# Designing a helical minibinder against a PemK family regulator

The site on this PemK family transcriptional regulator, from the Parcubacteria group, posed a mixed chemical problem. Phenylalanines lay among charged and polar residues, many of them in loops, so a binder had to cover greasy surface without stranding polar groups away from water.

Target sequence: MSFDFDNMYCGAIHRGDIILFFEDGKTQECPAVVVQDDALNQGLPTVICAKIEPYQKGDDVFVNEVLLPKEETGLGKDSICMLHKLETIERVQIVAKKAELPEETIQRIYHAVDITLGRFRDRV

Starting 75-residue minibinder: SEEAGYREAAREAQERLARWLRENNVRSGRRAGRYAERLAREYLRQYGLDDEANIIRLMLALKGVWLDYMAELAQ

Modelled complex:
């Protein structure tokens, strides 16, 4: 593996970014979407993200998941974003930025987050 | 323990990179990354911890040193 800090993404991270990161103890890059608010992205050394996995034709897409077309993510395959698999990672674990999701997709993601957290049951 | 050895290797590599960046007025992320990789491999090897996963882990910590240095330059 060749390391070059100019080849590692070191720029700003925004809500709705598709990123690749290294999990602790792993050698494979993992895709995720940044779900943390930009005010916190600017100030925290950590980022909350949701894991992304490849979509297989015929798979169910549950209400806490969002189908991400490959055209929106740059990941080469259609994918599913799973909002029950939120992770807090260190900013330095992010090594690539692949895309910025459109606002409509971000809104669907936050709807799935609300479902995951039961926030609709908490409304008056 | 392996974790204690990793932490000591990481501390030494981070200190060495930070010093080297300042002493050489480094402005290239490619140059910094190449030196950082040498440090990571050398210090982890001294503890027998130079497997790929540990090298990646330390390179990510060394990226943090580079980012801090670049932020200081921007002041």
């Amino acid at each position: 593996m060749s390391f070059d800090f100019d080849n590692m993404y070191c720029g700003a991270i925004h809500r709705g970014d598709i990123i690749l990161f290294f999990e602790d103890g792993k050698t494979q890059e993992c895709p995720a979407v940044v779900v943390q608010d930009d005010a916190l992205n600017q100030g925290l050394p950590t980022v909350i993200c949701a894991k992304i996995e490849p979509y297989q034709k015929g798979d169910d897409v549950f209400v806490n998941e969002v189908l991400l077309p490959k055209e929106e993510t740059g990941l080469g395959k259609d994918s599913i974003c799973m909002l029950h698999k939120l992770e807090t990672i260190e900013r330095v674990q992010i090594v690539a930025k692949k895309a910025e999701l459109p606002e409509e997709t971000i809104q669907r993601i936050y709807h799935a987050v609300d479902i995951t957290l039961g926030r609709f049951r908490d409304r008056v | 323990s392996e974790e204690a050895g990793y932490r000591e290797a990481a501390r030494e590599a981070q200190e060495r990179l930070a010093r080297w960046l300042r002493e050489n007025n480094v402005r290239s992320g490619r140059r910094a990354g190449r030196y950082a990789e040498r440090l990571a491999r050398e210090y982890l090897r001294q503890y027998g911890l130079d497997d790929e996963a540990n090298i990646i882990r330390l390179m990510l910590a060394l990226k943090g040193v580079w980012l801090d240095y670049m932020a200081e330059l921007a002041q």

All structures, and the effects of all mutations, were inferred by computation rather than measured. Each mutant was made from the parent sequence, meaning the best design so far. Residues belong to the binder unless marked as the target's.

In the starting model, helix 2 lay along target D4, F5 and D6. Helix 3 also covered target F5 and extended across target C10, F22, T27 and V92.

## A32R

With A32R, the binder's predicted hold on the target loosened. The arginine, in helix 2, kept alanine's contact with target F5 and added a salt bridge to target D6. However, G29 and R30 lost their backbone hydrogen bonds to target D4, F5 and D6, which may have outweighed the gains.

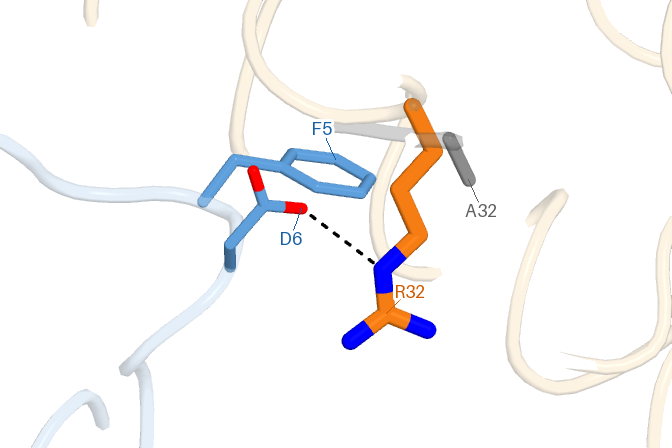
A32R beside target F5 and D6, with the old side chain gray, the new one orange and target residues blue. In every panel, a dashed line is a polar contact in that particular model; a bond that most other predictions lack is treated as absent in the text.

## R30Y, E37V and M59V

The R30Y, E37V and M59V mutant's modelled grip was far looser than before, and no reliable pose emerged. R30 had rested against target D4 and M59 against target F3 and F5, while E37 was peripheral. Valine may have been too short to replace M59, though no mutation was isolated.

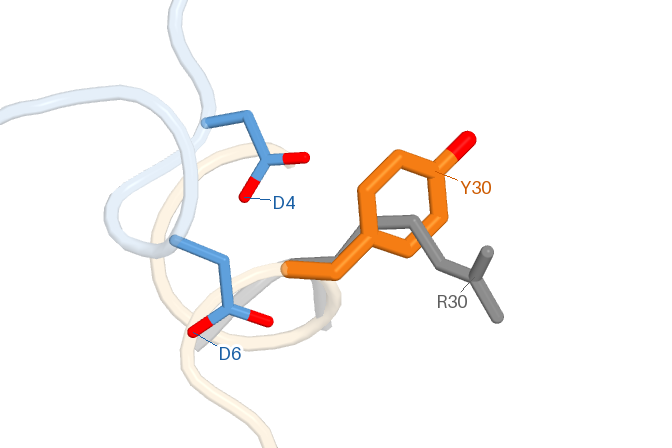
R30Y near target D4 and D6, laid onto the parent's pose.

## A32F and G33Y

For A32F with G33Y, the predicted call was reduced binding. F32 lost alanine's contact with target F5, while Y33 reached target F5, D6, M8 and C10. The binder shifted and lost the backbone hydrogen bonds of G29 and R30, suggesting that the rings crowded helix 2 out of place.

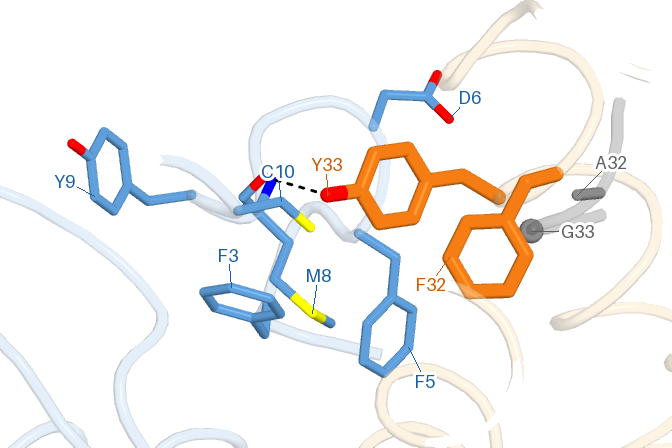
G33Y and A32F near target F5, D6, M8 and C10.

## K63R and W66L

As far as predicted binding went, K63R with W66L was detrimental, and the binder's placement became uncertain. Both original helix 3 residues had touched target F5, and K63 had hydrogen-bonded to the backbone of target V92 and I94. Arginine's broad tip may have fitted poorly, or leucine may have covered too little.

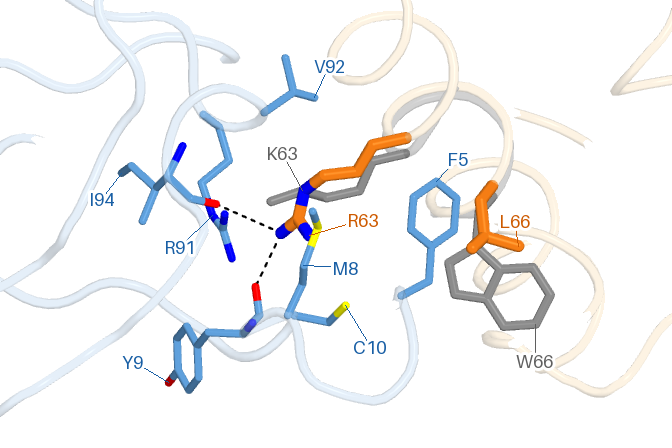
K63R and W66L near target F5, V92 and I94.

## L62E and L67M

With L62E and L67M, the computed hold loosened sharply, leaving no dependable pose. L62 had only grazed target F5, and L67 had met target C10. A charge at position 62 could have disturbed the binder's own hydrophobic packing, but this pair could not separate the effects.

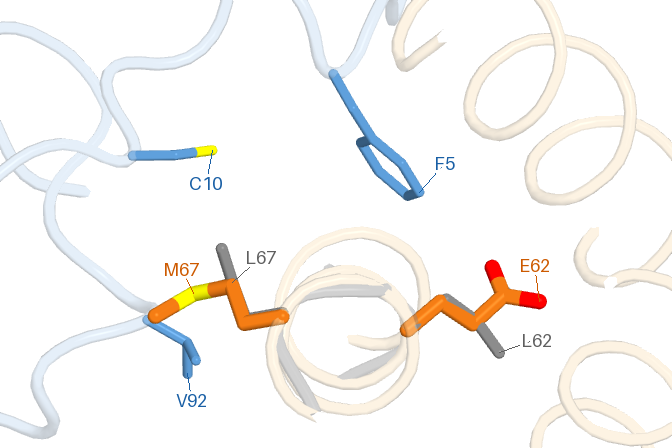
L67M and L62E near target F5, C10 and V92, laid onto the parent's pose.

## I56M and K63V

The I56M and K63V mutant's predicted grip was much looser, and its position was unresolved. I56 had nestled against target M1, F22 and T27. Valine at 63 could not supply lysine's side-chain hydrogen bonds to the target backbone, a plausible contributor to the loss.

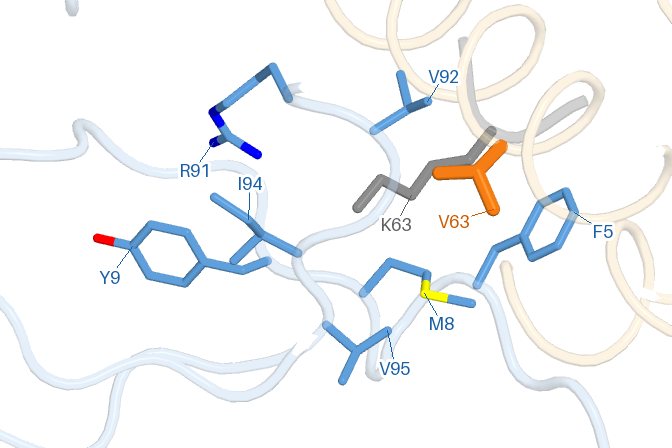
K63V near target F5, M8, V92 and I94.

## E37W

The prediction for E37W was essentially unchanged binding, so it was not kept. The helix 2 glutamate had skirted target M1 and F3, whereas tryptophan lay against target F3. That added aromatic contact brought no evident benefit.

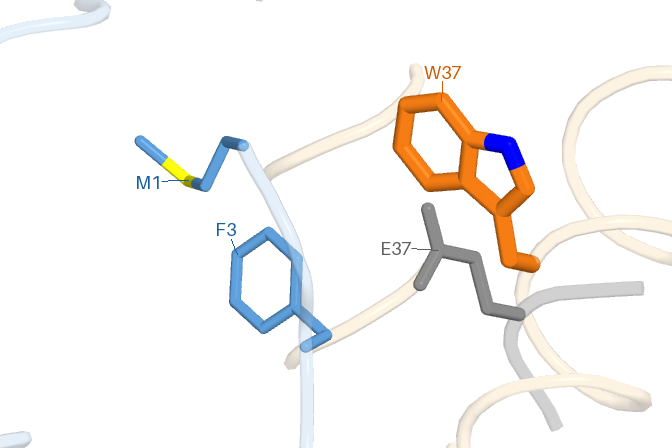
E37W beside target M1 and F3.

## I56V, L60P and M70R

For modelled binding, I56V with L60P and M70R was highly detrimental, and no trustworthy pose remained. I56 and L60 had shared target F22, while M70 had no consistent partner. Proline lacks the amide hydrogen that a helix relies on, so it may have distorted helix 3.

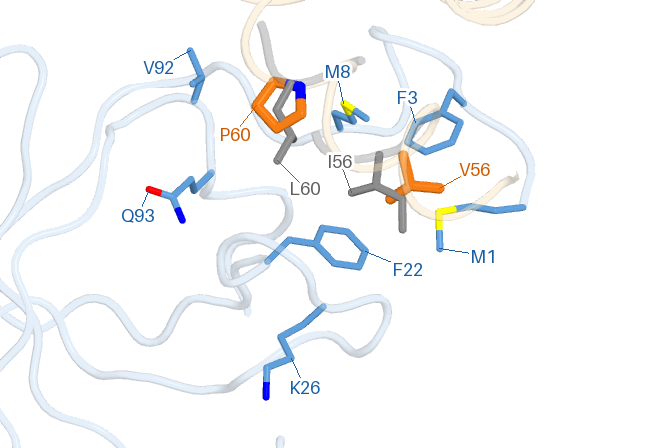
I56V and L60P near target F22, V92 and Q93, laid onto the parent's pose.

## L60A

With L60A alone, the predicted hold loosened greatly, and the binder could not be placed reliably. Leucine had fitted against target F22, V92 and Q93. Since alanine suits helices well, the likely cause was lost hydrophobic bulk.

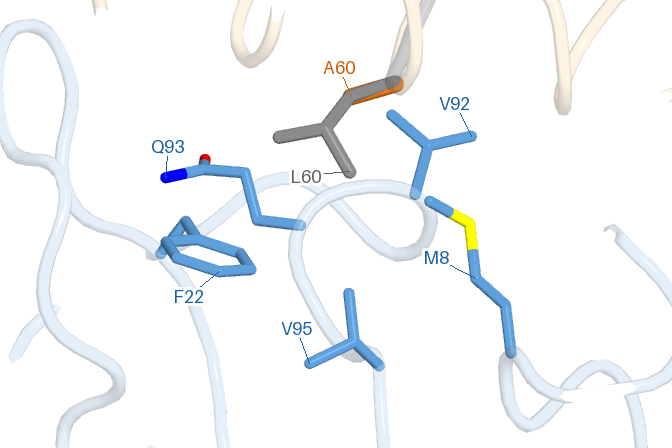
L60A near target F22, V92 and Q93, laid onto the parent's pose.

## R41E, I56T and L60Y

The R41E, I56T and L60Y mutant's computed grip was far looser, with no settled pose. R41 had only brushed target M1. The other mutations put hydroxyl groups where nonpolar side chains had met target F22, and tyrosine may also have been too large.

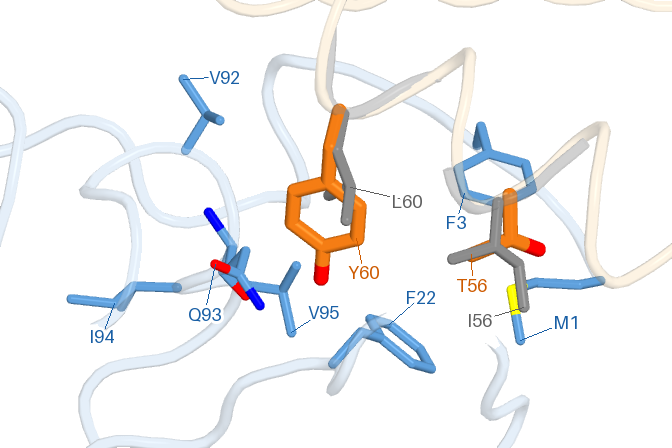
L60Y and I56T near target F22, V92 and Q93, laid onto the parent's pose.

## R30M and E52L

For R30M with E52L, the predicted call was greatly reduced binding, and the pose was doubtful. R30 had contacted target D4, and E52 target T27. Both mutations removed charges beside polar target residues, so lost attraction to target D4 was one possible cause.

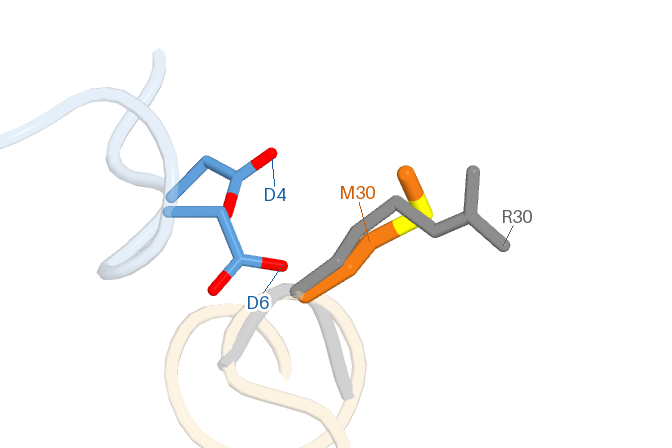
R30M near target D4 and D6, laid onto the parent's pose.

## A32M, M59W and L60I

As far as computed binding went, A32M with M59W and L60I was severely detrimental, giving no credible pose. A32 and M59 had flanked target F5, and both grew larger, while isoleucine reshaped the side chain facing target F22 and V92. Crowding was plausible but could not be traced to one position.

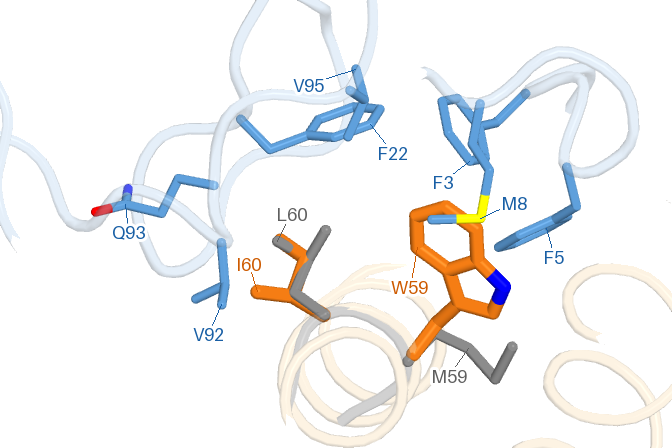
L60I and M59W near target F3, F5, F22 and V92.

## G33W and K63R

With G33W and K63R, the modelled hold loosened drastically, and placement was again uncertain. Glycine had sat just within reach of target F3 and F5, perhaps with too little room for tryptophan. Arginine may also have upset the hydrogen bonds to target V92 and I94.

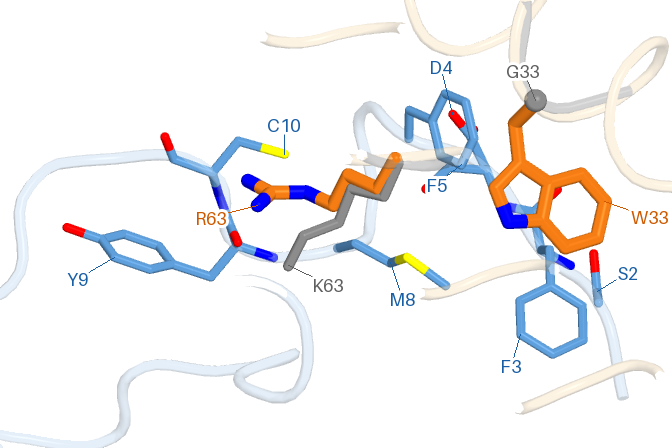
K63R and G33W near target F3, F5 and M8, laid onto the parent's pose.

## I56V and L67M

The I56V and L67M mutant's predicted grip was tighter than before, and it became the parent sequence. V56 gave up target M1 but retained target F22 and T27. The longer, flexible M67 kept target C10 and also reached target R91, which may have helped. Each mutation had appeared in an earlier losing combination, a reminder that a group's result need not apply to every member.

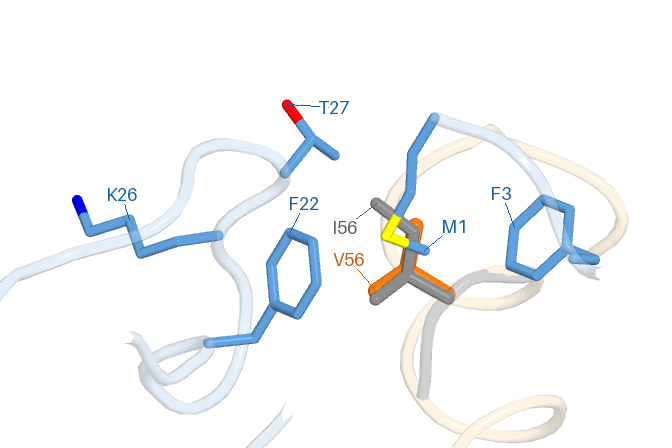
I56V near target M1, F22 and T27.

## G33S

The prediction for G33S was enhanced binding, and it joined the parent sequence. Where glycine had made only glancing contact, serine fitted against target D4 and F5 and hydrogen-bonded to the latter's backbone. G29 lost its own bond to target F5, while V56 and L60 gained target F3. A small hydroxyl-bearing side chain apparently suited this close approach to the target backbone.

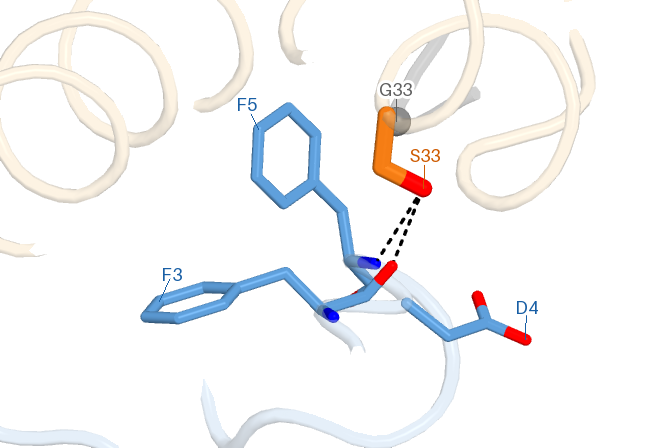
G33S beside target F3, D4 and F5.

## S28Y and E52N

For predicted binding, S28Y with E52N was detrimental. Loop residue 28 lost its faint contact with target D6, and residue 52 left target T27 for target M1 and P45. The binder shifted, and G29 and R30 lost their hydrogen bonds to target D6, possibly costing more than the new contacts repaid.

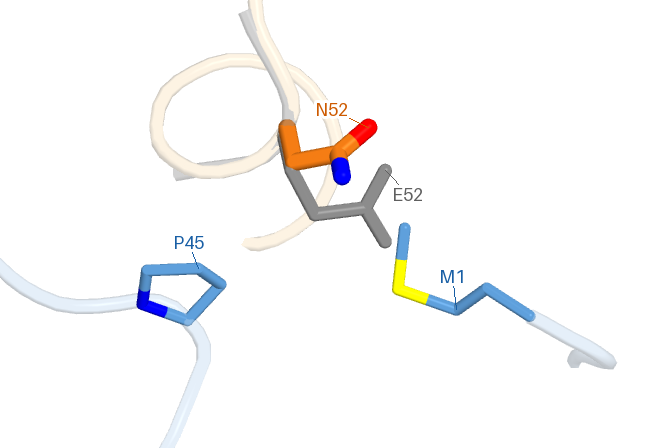
E52N near target M1 and P45, with the old binder laid onto the new pose.

## E12L, A53V and I55F

With E12L, A53V and I55F, the computed hold tightened, and all three entered the parent sequence. F55 met target F3, where isoleucine had made no lasting contact, although L60 lost that partner. V53 offered target G25 a larger nonpolar surface than alanine had. Either could have helped, while any effect of residue 12, in helix 1 and off the interface, was presumably indirect.

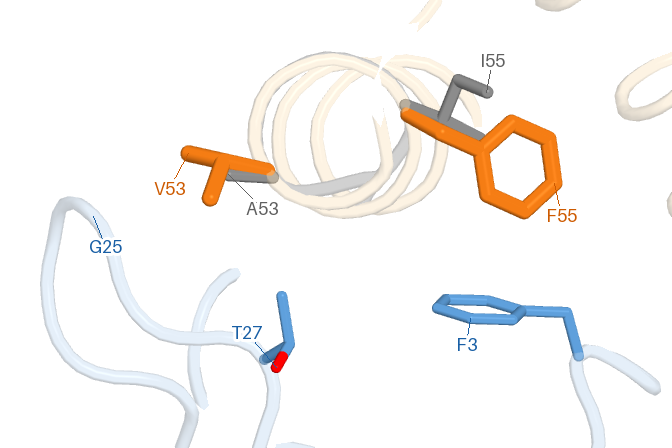
A53V and I55F near target F3, G25 and T27.

## S33G, M67L and M70K

The S33G, M67L and M70K mutant's modelled grip was far looser than before. Glycine forfeited the hydrogen bonds that serine by then made to the backbone of target F3 and F5. L67 lost target R91 and scarcely reached target C10, and the binder shifted. A new salt bridge from K70 to target D6 evidently did not rescue the combination.

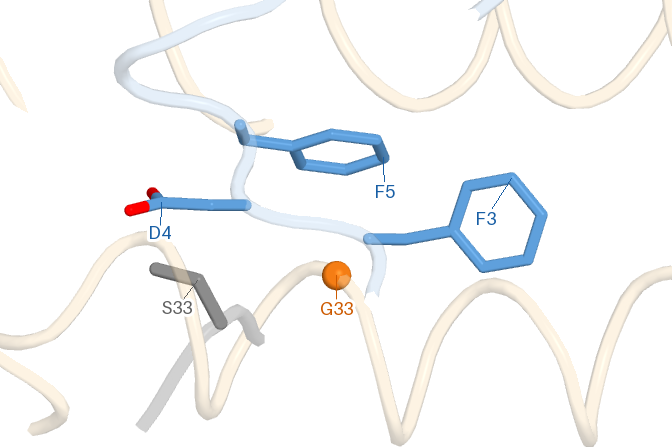
S33G beside target F3, D4 and F5.

## S28E, R30Y and A32I

For S28E with R30Y and A32I, the predicted call was much weaker binding. I32 still touched target F5, but Y30 only skimmed target D4 and D6, and S33 lost its bond to target F3. Removing arginine and adding glutamate near these aspartates probably made the charge balance less favorable.

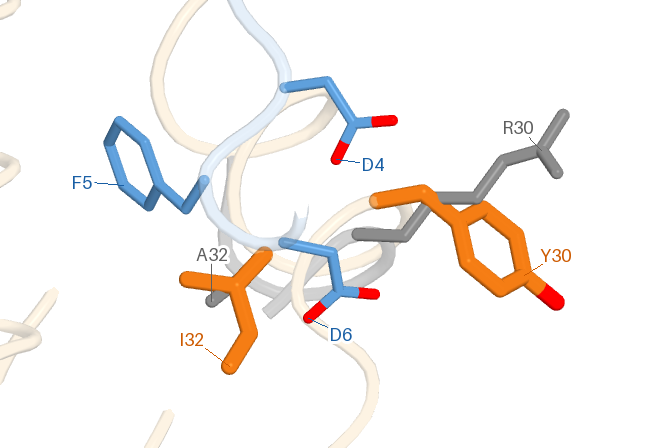
R30Y and A32I near target D4, F5 and D6.

## The final design

The best design carried E12L, G33S, A53V, I55F, I56V and L67M. It was predicted to bind far better than the starting design, with a confidently modelled interface.

Final sequence: SEEAGYREAARLAQERLARWLRENNVRSGRRASRYAERLAREYLRQYGLDDEVNFVRLMLALKGVWMDYMAELAQ

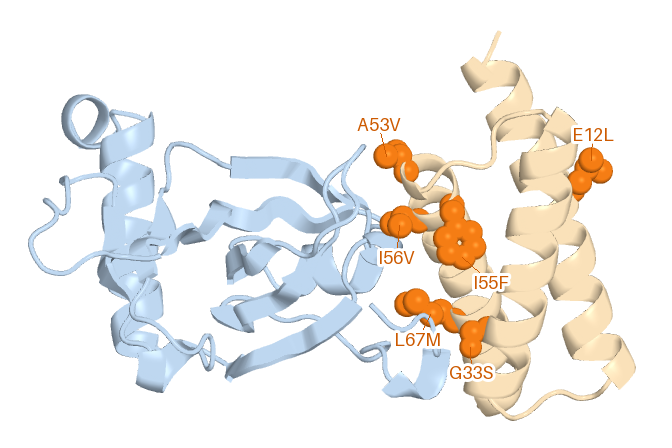
The final complex, with the target pale blue, the binder pale orange and side chains that differ from the start as orange spheres.

## What this target wants from a binder

On helix 2, the predictions favored small side chains against target F5: alanine at 32 and 36, and a serine at 33 that could bond to the target backbone. They also favored designs that kept G29 and R30 beside target D4 and D6.

On helix 3, they favored a fitted hydrophobic face, with F55, M59 and W66 covering target F3 and F5, V56 and L60 against target F22, V53 on target G25, and M67 reaching target C10 and R91. Within that face, K63 supplied a nonpolar stem and an amine for the backbone of target V92 and I94. Among these choices, single mutations directly supported A32, S33 and L60, while the rest relied on combinations or modelled contacts.

The predictions disfavored shrinking L60, along with designs that added bulk at 32, put rings at 33, or replaced R30, E52, M59 or K63. Neither mutant with a new salt bridge to target D6 improved, so preserving close packing and backbone hydrogen bonds appeared to matter more than adding charge pairs.